# Substitutions in a minibinder against a bacterial nicotinamidase

The target was a bacterial nicotinamidase.

Target sequence: MRKALLVVDVQNDFYETGSLPVKGASQINKVINRAMRDPVYTILAGQDWHPSNHMSFAANHRKEPFTPFDNKKGIGPVLWPVHCMQGTPGAEFHPDIESNRFDYIVRKGTHPGVDSYSIFRENDGTNLGTAGLLKALGIEEIDICGLALDYCLKYTVHDALSSGFKIRVIINGTKGVEANEGDVQRTLDEFESAGVELIEK

Starting minibinder sequence: DRDRRRRRRRREERFRRILERLEEELRERRRRRDRDSKEQLLEVLEVDDGNQVVLFLNPNGQIIIYNGVDDSMIEEFRELLRRR

Co-folded model of the target and the binder:
């Protein structure tokens, strides 16, 4: 039975020297590469892919990054630094990730007025086709890794469960932001409560 | 409604057949290590009523799934695909 490996947002802007860094992000690369070498997997990567006029960028509002903002239409709850802008080095996959192993790449957050944390749908509910693709490939089980545990990965896990997949999270293949104390542990608790298995590779 | 269920079943069947061909093409390109130097439009896929994504094959032999095109471009892409 074929499995999928979802590799979420392993892009330069989310690493330690990027514009929206996740602490310790580089520590996940070897684990992800090891997982991708397992021939059981069909590999699907999510890629934040924002136009320069994306409304999630604080600069487009003449505001500081991390300012609260929620237009209730797909942007929010905060404004971000410019990141993962289409065609820029920041949007490219990190060079230490063996990204040549990706079979499919889902570009997300591509419309100026809508952000996308999940690789299954935009934040306004727009379907990105990911669930239909995986089902058409006969996938029933998904292992998930990437960035960030308590943001894009969390929302991807929730949407994958809603679509009927069996989910495992590769815990040593992800790092969290921990913007609020306890966010990472709360996310892990939510995963376990929802029947998501936590594994290591 | 029987008609709605039949249309959904046909879209799912077409979707499956297209993905099987794309998967085989990906395996062939990896095996050959021969790369096309530009992106190639492969398919327009309806994921919900009125909601479409476009599939491109990039120079590395990977399939890009992208919803950043408007309805007029979708129709142009469908016309191009009909000529294949």
């Amino acid at each position: 039975m074929r499995k999928a490996l979802l590799v979420v947002d392993v892009q330069n802007d989310f690493y330690e020297t990027g514009s929206l860094p996740v602490k310790g992000a580089s520590q996940i690369n070897k684990v992800i590469n090891r997982a991708m070498r397992d021939p059981v997997y069909t590999i699907l990567a999510g890629q934040d892919w924002h136009p320069s006029n994306h409304m999630s960028f604080a600069a487009n509002h003449r505001k500081e990054p991390f300012t609260p903002f929620d237009n209730k239409k797909g942007i929010g709850p905060v404004l971000w630094p410019v990141h993962c802008m289409q065609g820029t080095p920041g949007a490219e996959f990190h060079p230490d990730i063996e990204s040549n192993r990706f079979d499919y790449i889902v570009r997300k957050g591509t419309h100026p007025g809508v952000d996308s944390y999940s690789i299954f749908r935009e934040n306004d509910g727009t379907n990105l086709g990911t669930a239909g693709l995986l089902k058409a490939l006969g996938i029933e089980e998904i292992d998930i890794c990437g960035l960030a545990l308590d943001y894009c990965l969390k929302y991807t896990v929730h949407d994958a469960l809603s679509s009927g997949f069996k989910i495992r999270v590769i815990i040593n293949g992800t790092k969290g932001v921990e913007a609020n104390e306890g966010d990472v542990q709360r996310t892990l608790d939510e995963f376990e409560s929802a029947g998501v298995e936590l594994i290591e590779k | 409604d029987r008609d709605r269920r039949r249309r959904r079943r046909r879209r799912e069947e077409r979707f499956r057949r297209i993905l099987e061909r794309l998967e085989e093409e990906l395996r062939e390109r990896r095996r050959r290590r021969d790369r096309d130097s530009k992106e190639q439009l492969l398919e327009v896929l309806e994921v919900d009523d009125g909601n479409q994504v476009v599939l491109f094959l990039n120079p590395n032999g990977q399939i890009i799934i992208y919803n950043g095109v408007d309805d007029s471009m979708i129709e142009e892409f469908r016309e191009l695909l009909r000529r294949r």

All structures and binding effects described here were predicted computationally, and none was measured in an experiment.

## Step 1: D48S/Q62I/I65F

D48S/Q62I/I65F was predicted to be highly detrimental to binding relative to the starting design, which remained the reference (the best design so far). Originally, binder D48 hydrogen-bonded to target N127, Q62 bonded to the backbone of target S99 and F102, and I65 lay against target V106 within a pair of strands joining the proteins. The variant could not be placed reliably, so no individual substitution could be blamed.

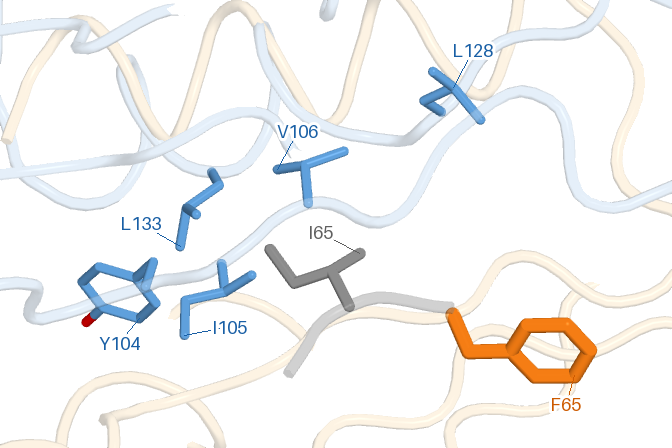
I65F overlaid on the starting pose near target V106, L128 and L133, with the old side chain gray, the new one orange and target residues blue. These views use one predicted model apiece and draw its polar contacts as dashes; only those that persist from model to model count as bonds in the text.

## Step 2: F15R/E23W/E39Y

Predicted binding deteriorated after F15R/E23W/E39Y, and the reference was kept. On the binder's first helix, F15 had rested against target G132, L133 and A136, whereas R15 found no lasting partner. W23 gained contact with target Y104 and L137, and the binder's loop residue Y39 stayed unengaged. Losing the aromatic ring from a nonpolar patch may have outweighed the new tryptophan contacts.

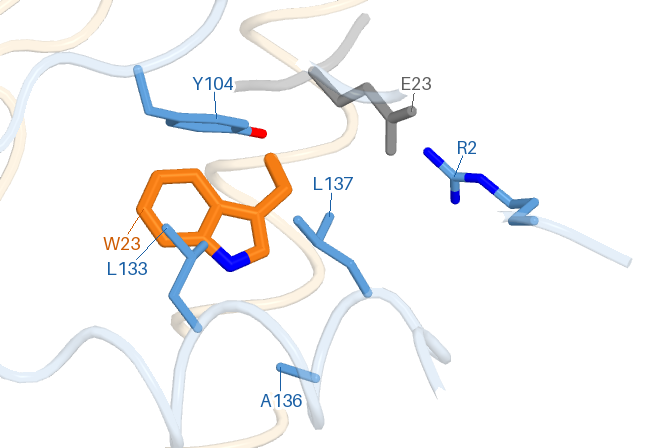
E23W near target Y104, L133, A136 and L137.

## Step 3: E12L/F15Y/N67G

E12L/F15Y/N67G was modelled as an affinity-enhancing change and became the reference. Unlike the glutamate it replaced, L12 engaged K135 and A136 on the target helix. Y15 preserved the ring contacts and added a hydrogen bond to the backbone of target G129. G67 gave up the asparagine's bonds to target T110 and H111. Better contact between the helices plausibly drove the gain, although no substitution was tested alone.

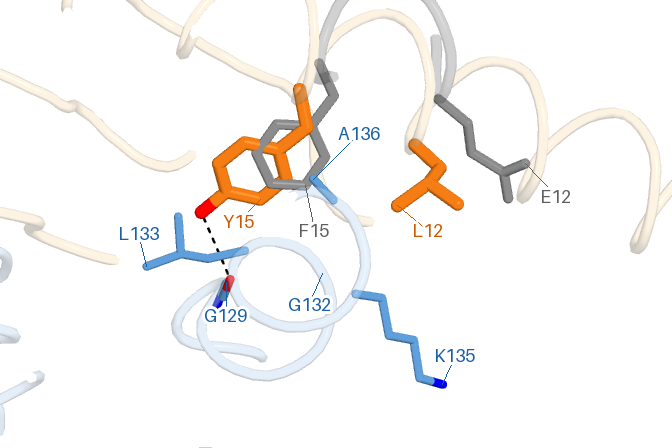
F15Y and E12L near target G129, L133, K135 and A136.

## Step 4: E39R/I65V/E76R

E39R/I65V/E76R was predicted to benefit binding and was carried forward as the reference. V65, on the binder's third strand, retained the backbone bonds to target I105 and R107 and the contact with V106. Binder positions 39 and 76 had no persistent target partner before or after. The contacts did not explain the improvement.

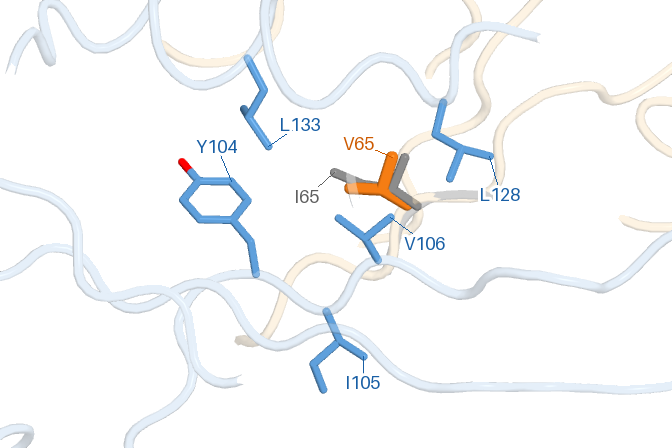
I65V near target I105, V106 and L133.

## Step 5: Y15R/G67D

Computed binding deteriorated sharply after Y15R/G67D, and the variant, which had no dependable pose, was discarded. Arginine removed the ring covering target G132, L133 and A136, along with the hydroxyl bonded to G129. Aspartate added bulk and charge where glycine had only grazed target N127 and L128. Either could have contributed, though step 2 also cast suspicion on arginine at binder position 15.

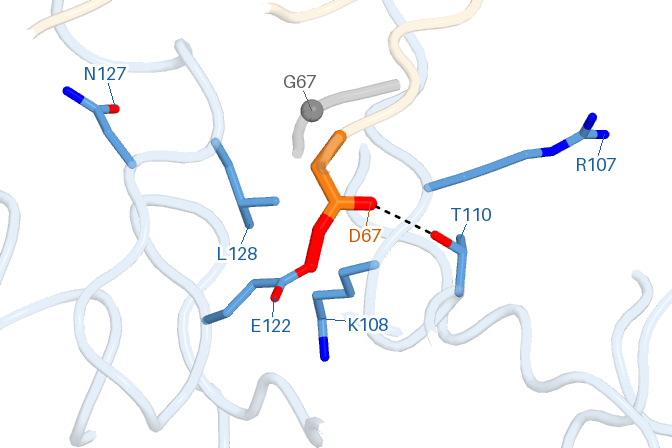
G67D near target T110, E122, N127 and L128.

## Step 6: I63L/I64L/Y66H

I63L/I64L/Y66H was an affinity-reducing change in the model and was not retained. L63 preserved the strand pairing, but L64 lost contact with target I105, and H66 lacked the tyrosine's hydrogen bond to target R107. New contacts elsewhere did not compensate. Leucine also favors strands less than the β-branched isoleucine, which may have added to the cost.

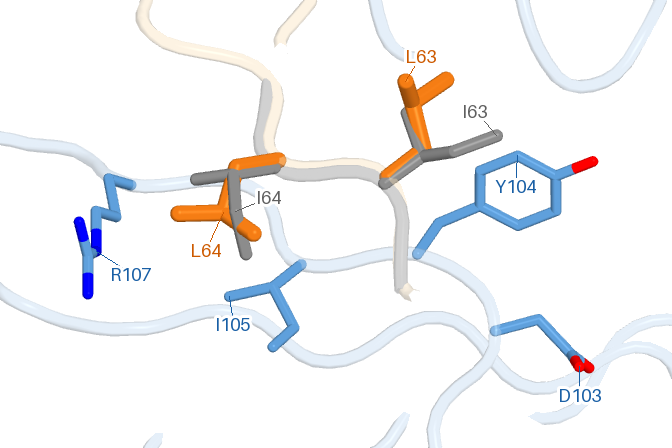
I63L and I64L near target D103, Y104, I105 and R107.

## Step 7: Y15D/I63V

Y15D/I63V was expected to be detrimental to binding, leaving the reference unchanged. V63 kept the backbone bonds to target D103 and I105 and the contact with Y104. D15, however, only brushed target A136 and lost the tyrosine's other interactions. A short, charged side chain facing this nonpolar patch seemed the likelier cause.

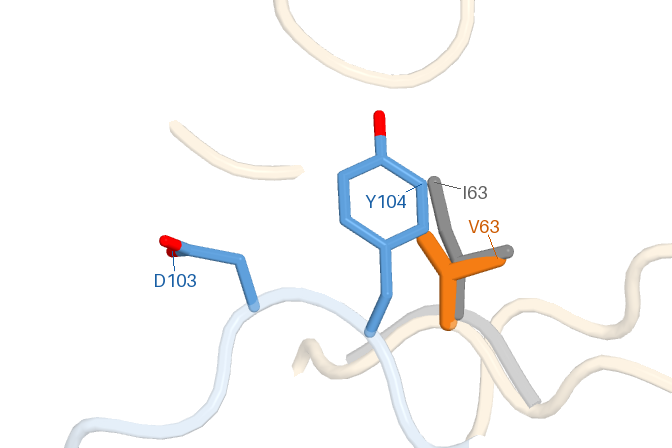
I63V near target D103 and Y104.

## Step 8: Y15F/R16Q/L19V

Predicted binding remained comparable after Y15F/R16Q/L19V, and the reference stood. F15 kept the ring contacts without the bond to target G129, and Q16 still met target A136. The smaller V19 reached only target L137, while binder E23 gained a hydrogen bond to target Y104. The result suggested that the ring at position 15 mattered more than its hydroxyl, although the new bond may have masked a loss.

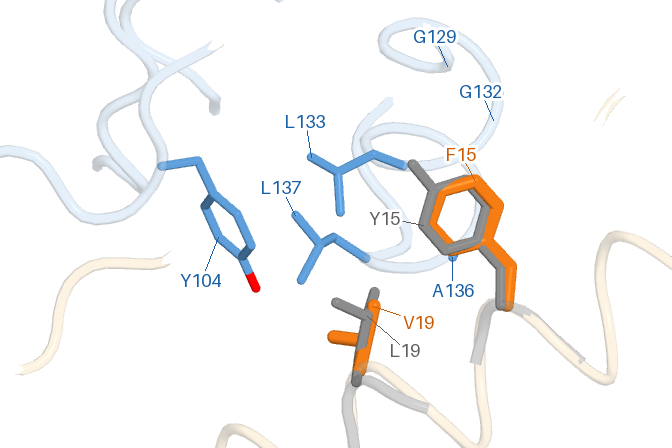
Y15F and L19V near target Y104, G129, L133 and L137.

## Step 9: D48N/N51M/I64E

D48N/N51M/I64E was computed to reduce affinity greatly and was set aside. Binder D48 and N51 had both hydrogen-bonded to target N127, and neither replacement did, although M51 lay against target T126 and N127. E64 formed a salt bridge with target R107 but lost the isoleucine's contact with I105. The charge pair apparently could not offset the weakened hold on the target's loop and strand.

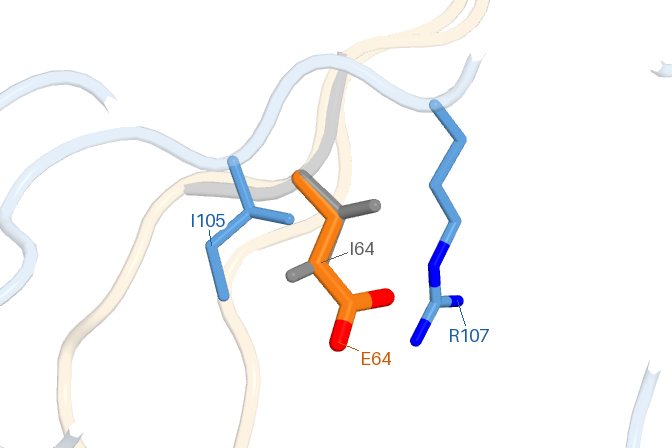
I64E near target I105 and R107.

## Step 10: L12R/Q62H

L12R/Q62H was predicted to be neutral for binding and was not adopted. R12 exchanged the leucine's contacts for a positive charge close to target K135. H62 kept the bond to the backbone of target S99 and settled against F102 and I105, while binder I63 lost its backbone bond to target D103. Gains and losses may have cancelled.

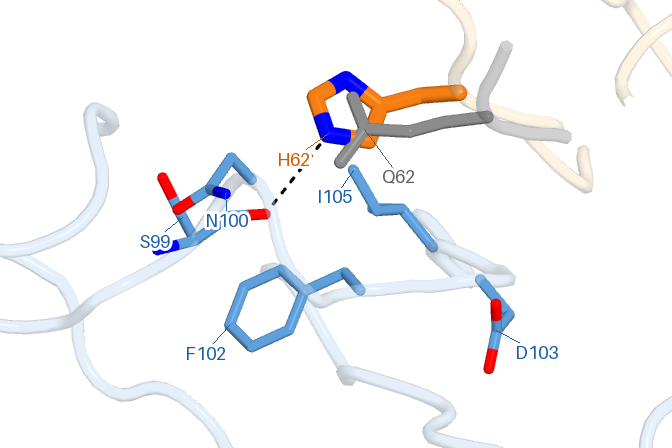
Q62H near target S99, F102 and I105.

## Step 11: D48P/I64Q

Modelled binding deteriorated severely after D48P/I64Q, so the reference was retained. P48 lost the hydrogen bond to target N127, and binder N51 lost its bond to that residue too. Q64 only skimmed target I105 and R107. As in step 9, the loop bonds and the nonpolar side chain at position 64 disappeared together, so their contributions could not be separated.

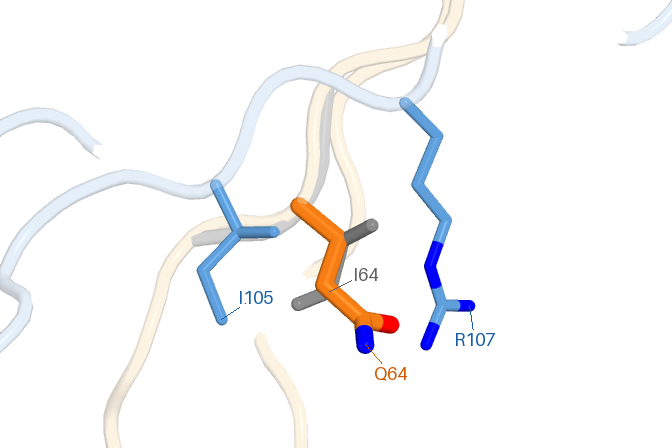
I64Q near target I105 and R107.

## Step 12: Q62I/V65L

Q62I/V65L was predicted to enhance affinity and became the reference. I62 traded the glutamine's hydrogen bonds for nonpolar contact with target F102, Y104 and I105. L65 maintained the strand pairing and the contact with target V106, and also reached L133. Greater hydrophobic burial along the strand was a plausible explanation. Q62I had also appeared in step 1, suggesting that D48S or I65F caused that decline, albeit in a different background.

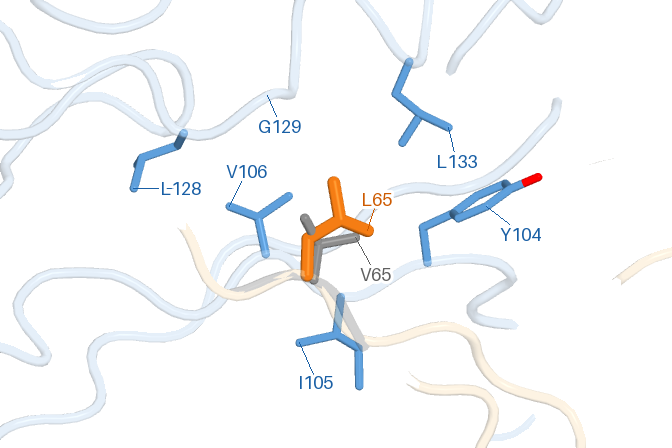
V65L near target V106, L128 and L133.

## Step 13: D3T/N51Q

D3T/N51Q was expected to be neutral for binding, and the reference stayed. Binder position 3 had no sustained target contact with either side chain. Q51, on the second strand, preserved the bond to the backbone of target N127 and added contact with T126, without evident benefit.

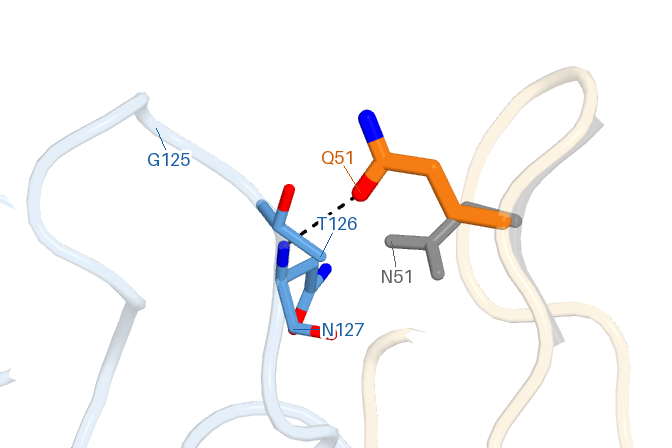
N51Q near target G125, T126 and N127.

## Step 14: R35H/N51Q

Computed binding remained comparable after R35H/N51Q, and neither substitution was carried forward. The binder's loop position 35 stayed unengaged, and Q51 again bonded to target N127 and touched T126. Together with step 13, this suggested that either amide side chain served at position 51.

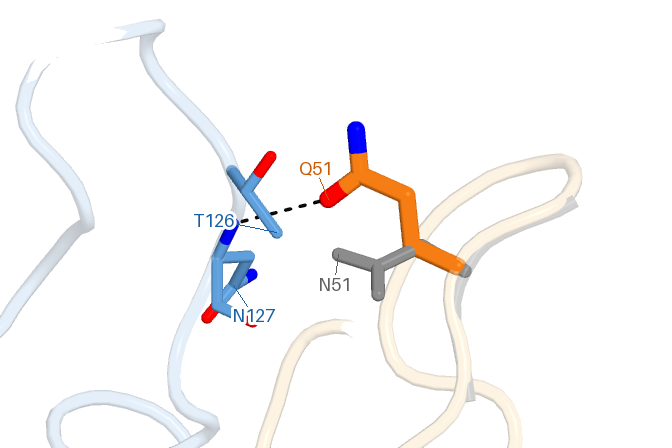
N51Q near target T126 and N127.

## Step 15: V47L/L65E/G67S

V47L/L65E/G67S was modelled as a strongly affinity-reducing change and was dropped. The binder shifted, and E65 formed a salt bridge with target R107 in place of the leucine's backbone bonds and its contacts with target V106 and L133. L47 added contact with target G129, S67 had no stable partner, and binder Y15 and D48 lost their hydrogen bonds. A charge at the hydrophobic position 65 probably encouraged the rearrangement.

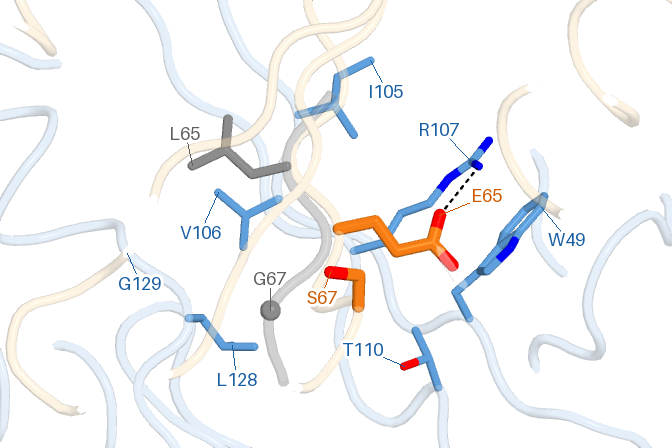
L65E and G67S near target V106, R107, T110 and L128.

## Step 16: I64T/L65V/Y66D

I64T/L65V/Y66D was predicted to be very detrimental to binding and was rejected, with no reliable complex obtained. In the reference, binder I64 and Y66 both leaned on target R107, with Y66 also hydrogen-bonding to it. Because valine had been tolerated at position 65 in step 4, the substitutions flanking it were the stronger suspects.

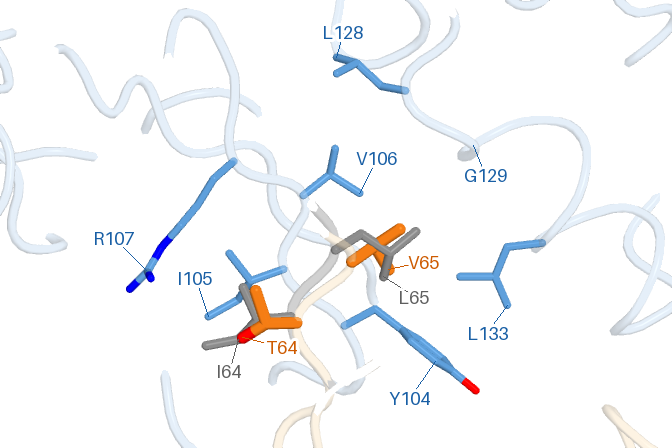
L65V and I64T near target I105, V106, R107 and L133.

## Step 17: L19A/Y66D/M73L

Predicted binding fell steeply after L19A/Y66D/M73L, and the reference was kept. The variant's position on the target was uncertain. Alanine removed most of a side chain that had contacted target Y104, L133 and L137, whereas binder M73 had made no lasting target contact. Y66D again accompanied a large decline, hinting that a charge complementary to target R107 could not replace the aromatic ring.

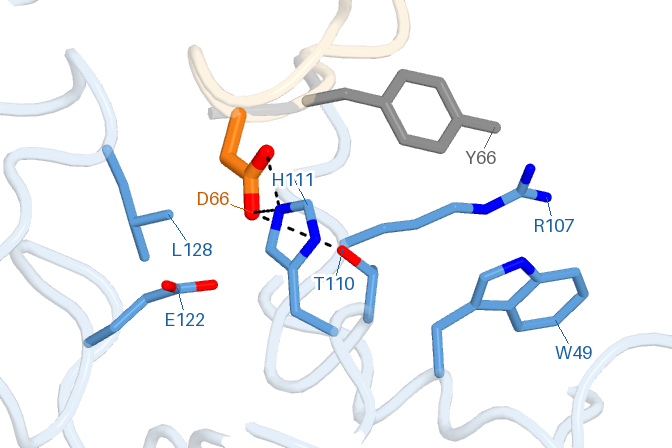
Y66D near target W49, R107 and T110.

## Step 18: V47T/I63L/L65F

V47T/I63L/L65F was computed to lower affinity markedly and was not retained. T47 still met target N127, and L63 and F65 kept the strand pairing and their nonpolar partners. Elsewhere, binder Y15 lost its bond to target G129 and its contact with A136, and binder D48 lost its bond to target N127. The bulky F65, also present in step 1, may have displaced neighboring parts of the interface, but its effect was never isolated.

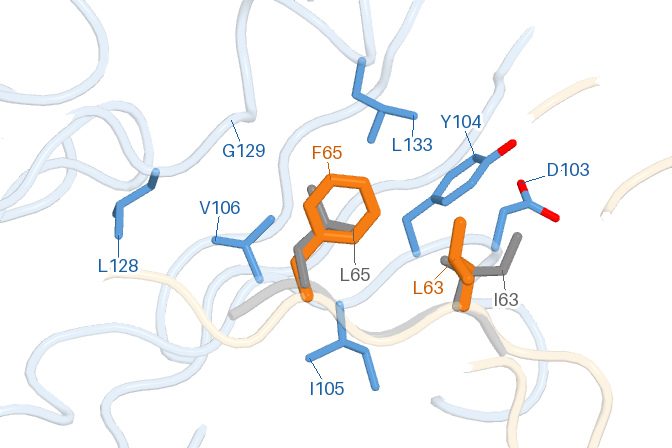
L65F and I63L near target Y104, V106, G129 and L133.

## Final design

The best design was the reference from step 12, which was predicted to bind far better than the starting design and had a confidently modelled interface. It carried E12L/F15Y/E39R/Q62I/I65L/N67G/E76R.

Final sequence: DRDRRRRRRRRLERYRRILERLEEELRERRRRRDRDSKRQLLEVLEVDDGNQVVLFLNPNGIIILYGGVDDSMIERFRELLRRR

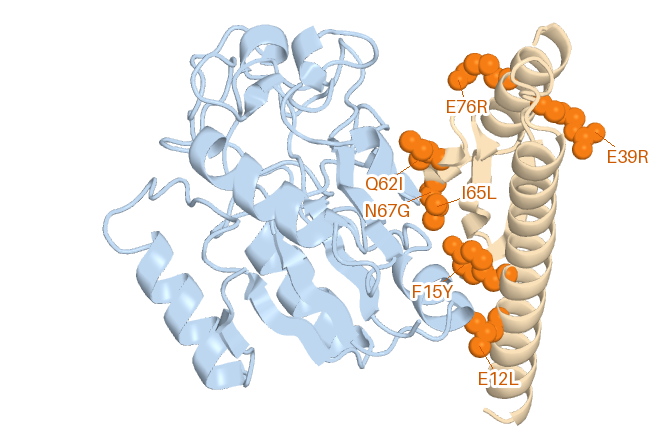
The final complex, with the target pale blue, the binder pale orange and side chains differing from the start shown as orange spheres.

## What the predictions favored

The predictions favored a binder strand paired with target residues 103–107 through the backbones of binder positions 63 and 65. The preferred side chains were isoleucine at 62–64, a medium-sized aliphatic residue at 65, where leucine reached both target V106 and L133, and tyrosine at 66 against target R107.

On the binder's first helix, they favored an aromatic ring at 15 over target G132, L133 and A136, flanked by leucines at 12 and 19, although R12 and V19 each appeared in neutral variants. Target N127 was best held by binder D48 together with asparagine or glutamine at 51.

Disfavored variants carried charged residues at binder position 15, acidic residues at 64–67, polar residues at 64, leucine or valine at 63, phenylalanine at 65 or replacements of D48, always alongside other substitutions. In particular, the predictions argued against giving up nonpolar strand contacts for a salt bridge to target R107.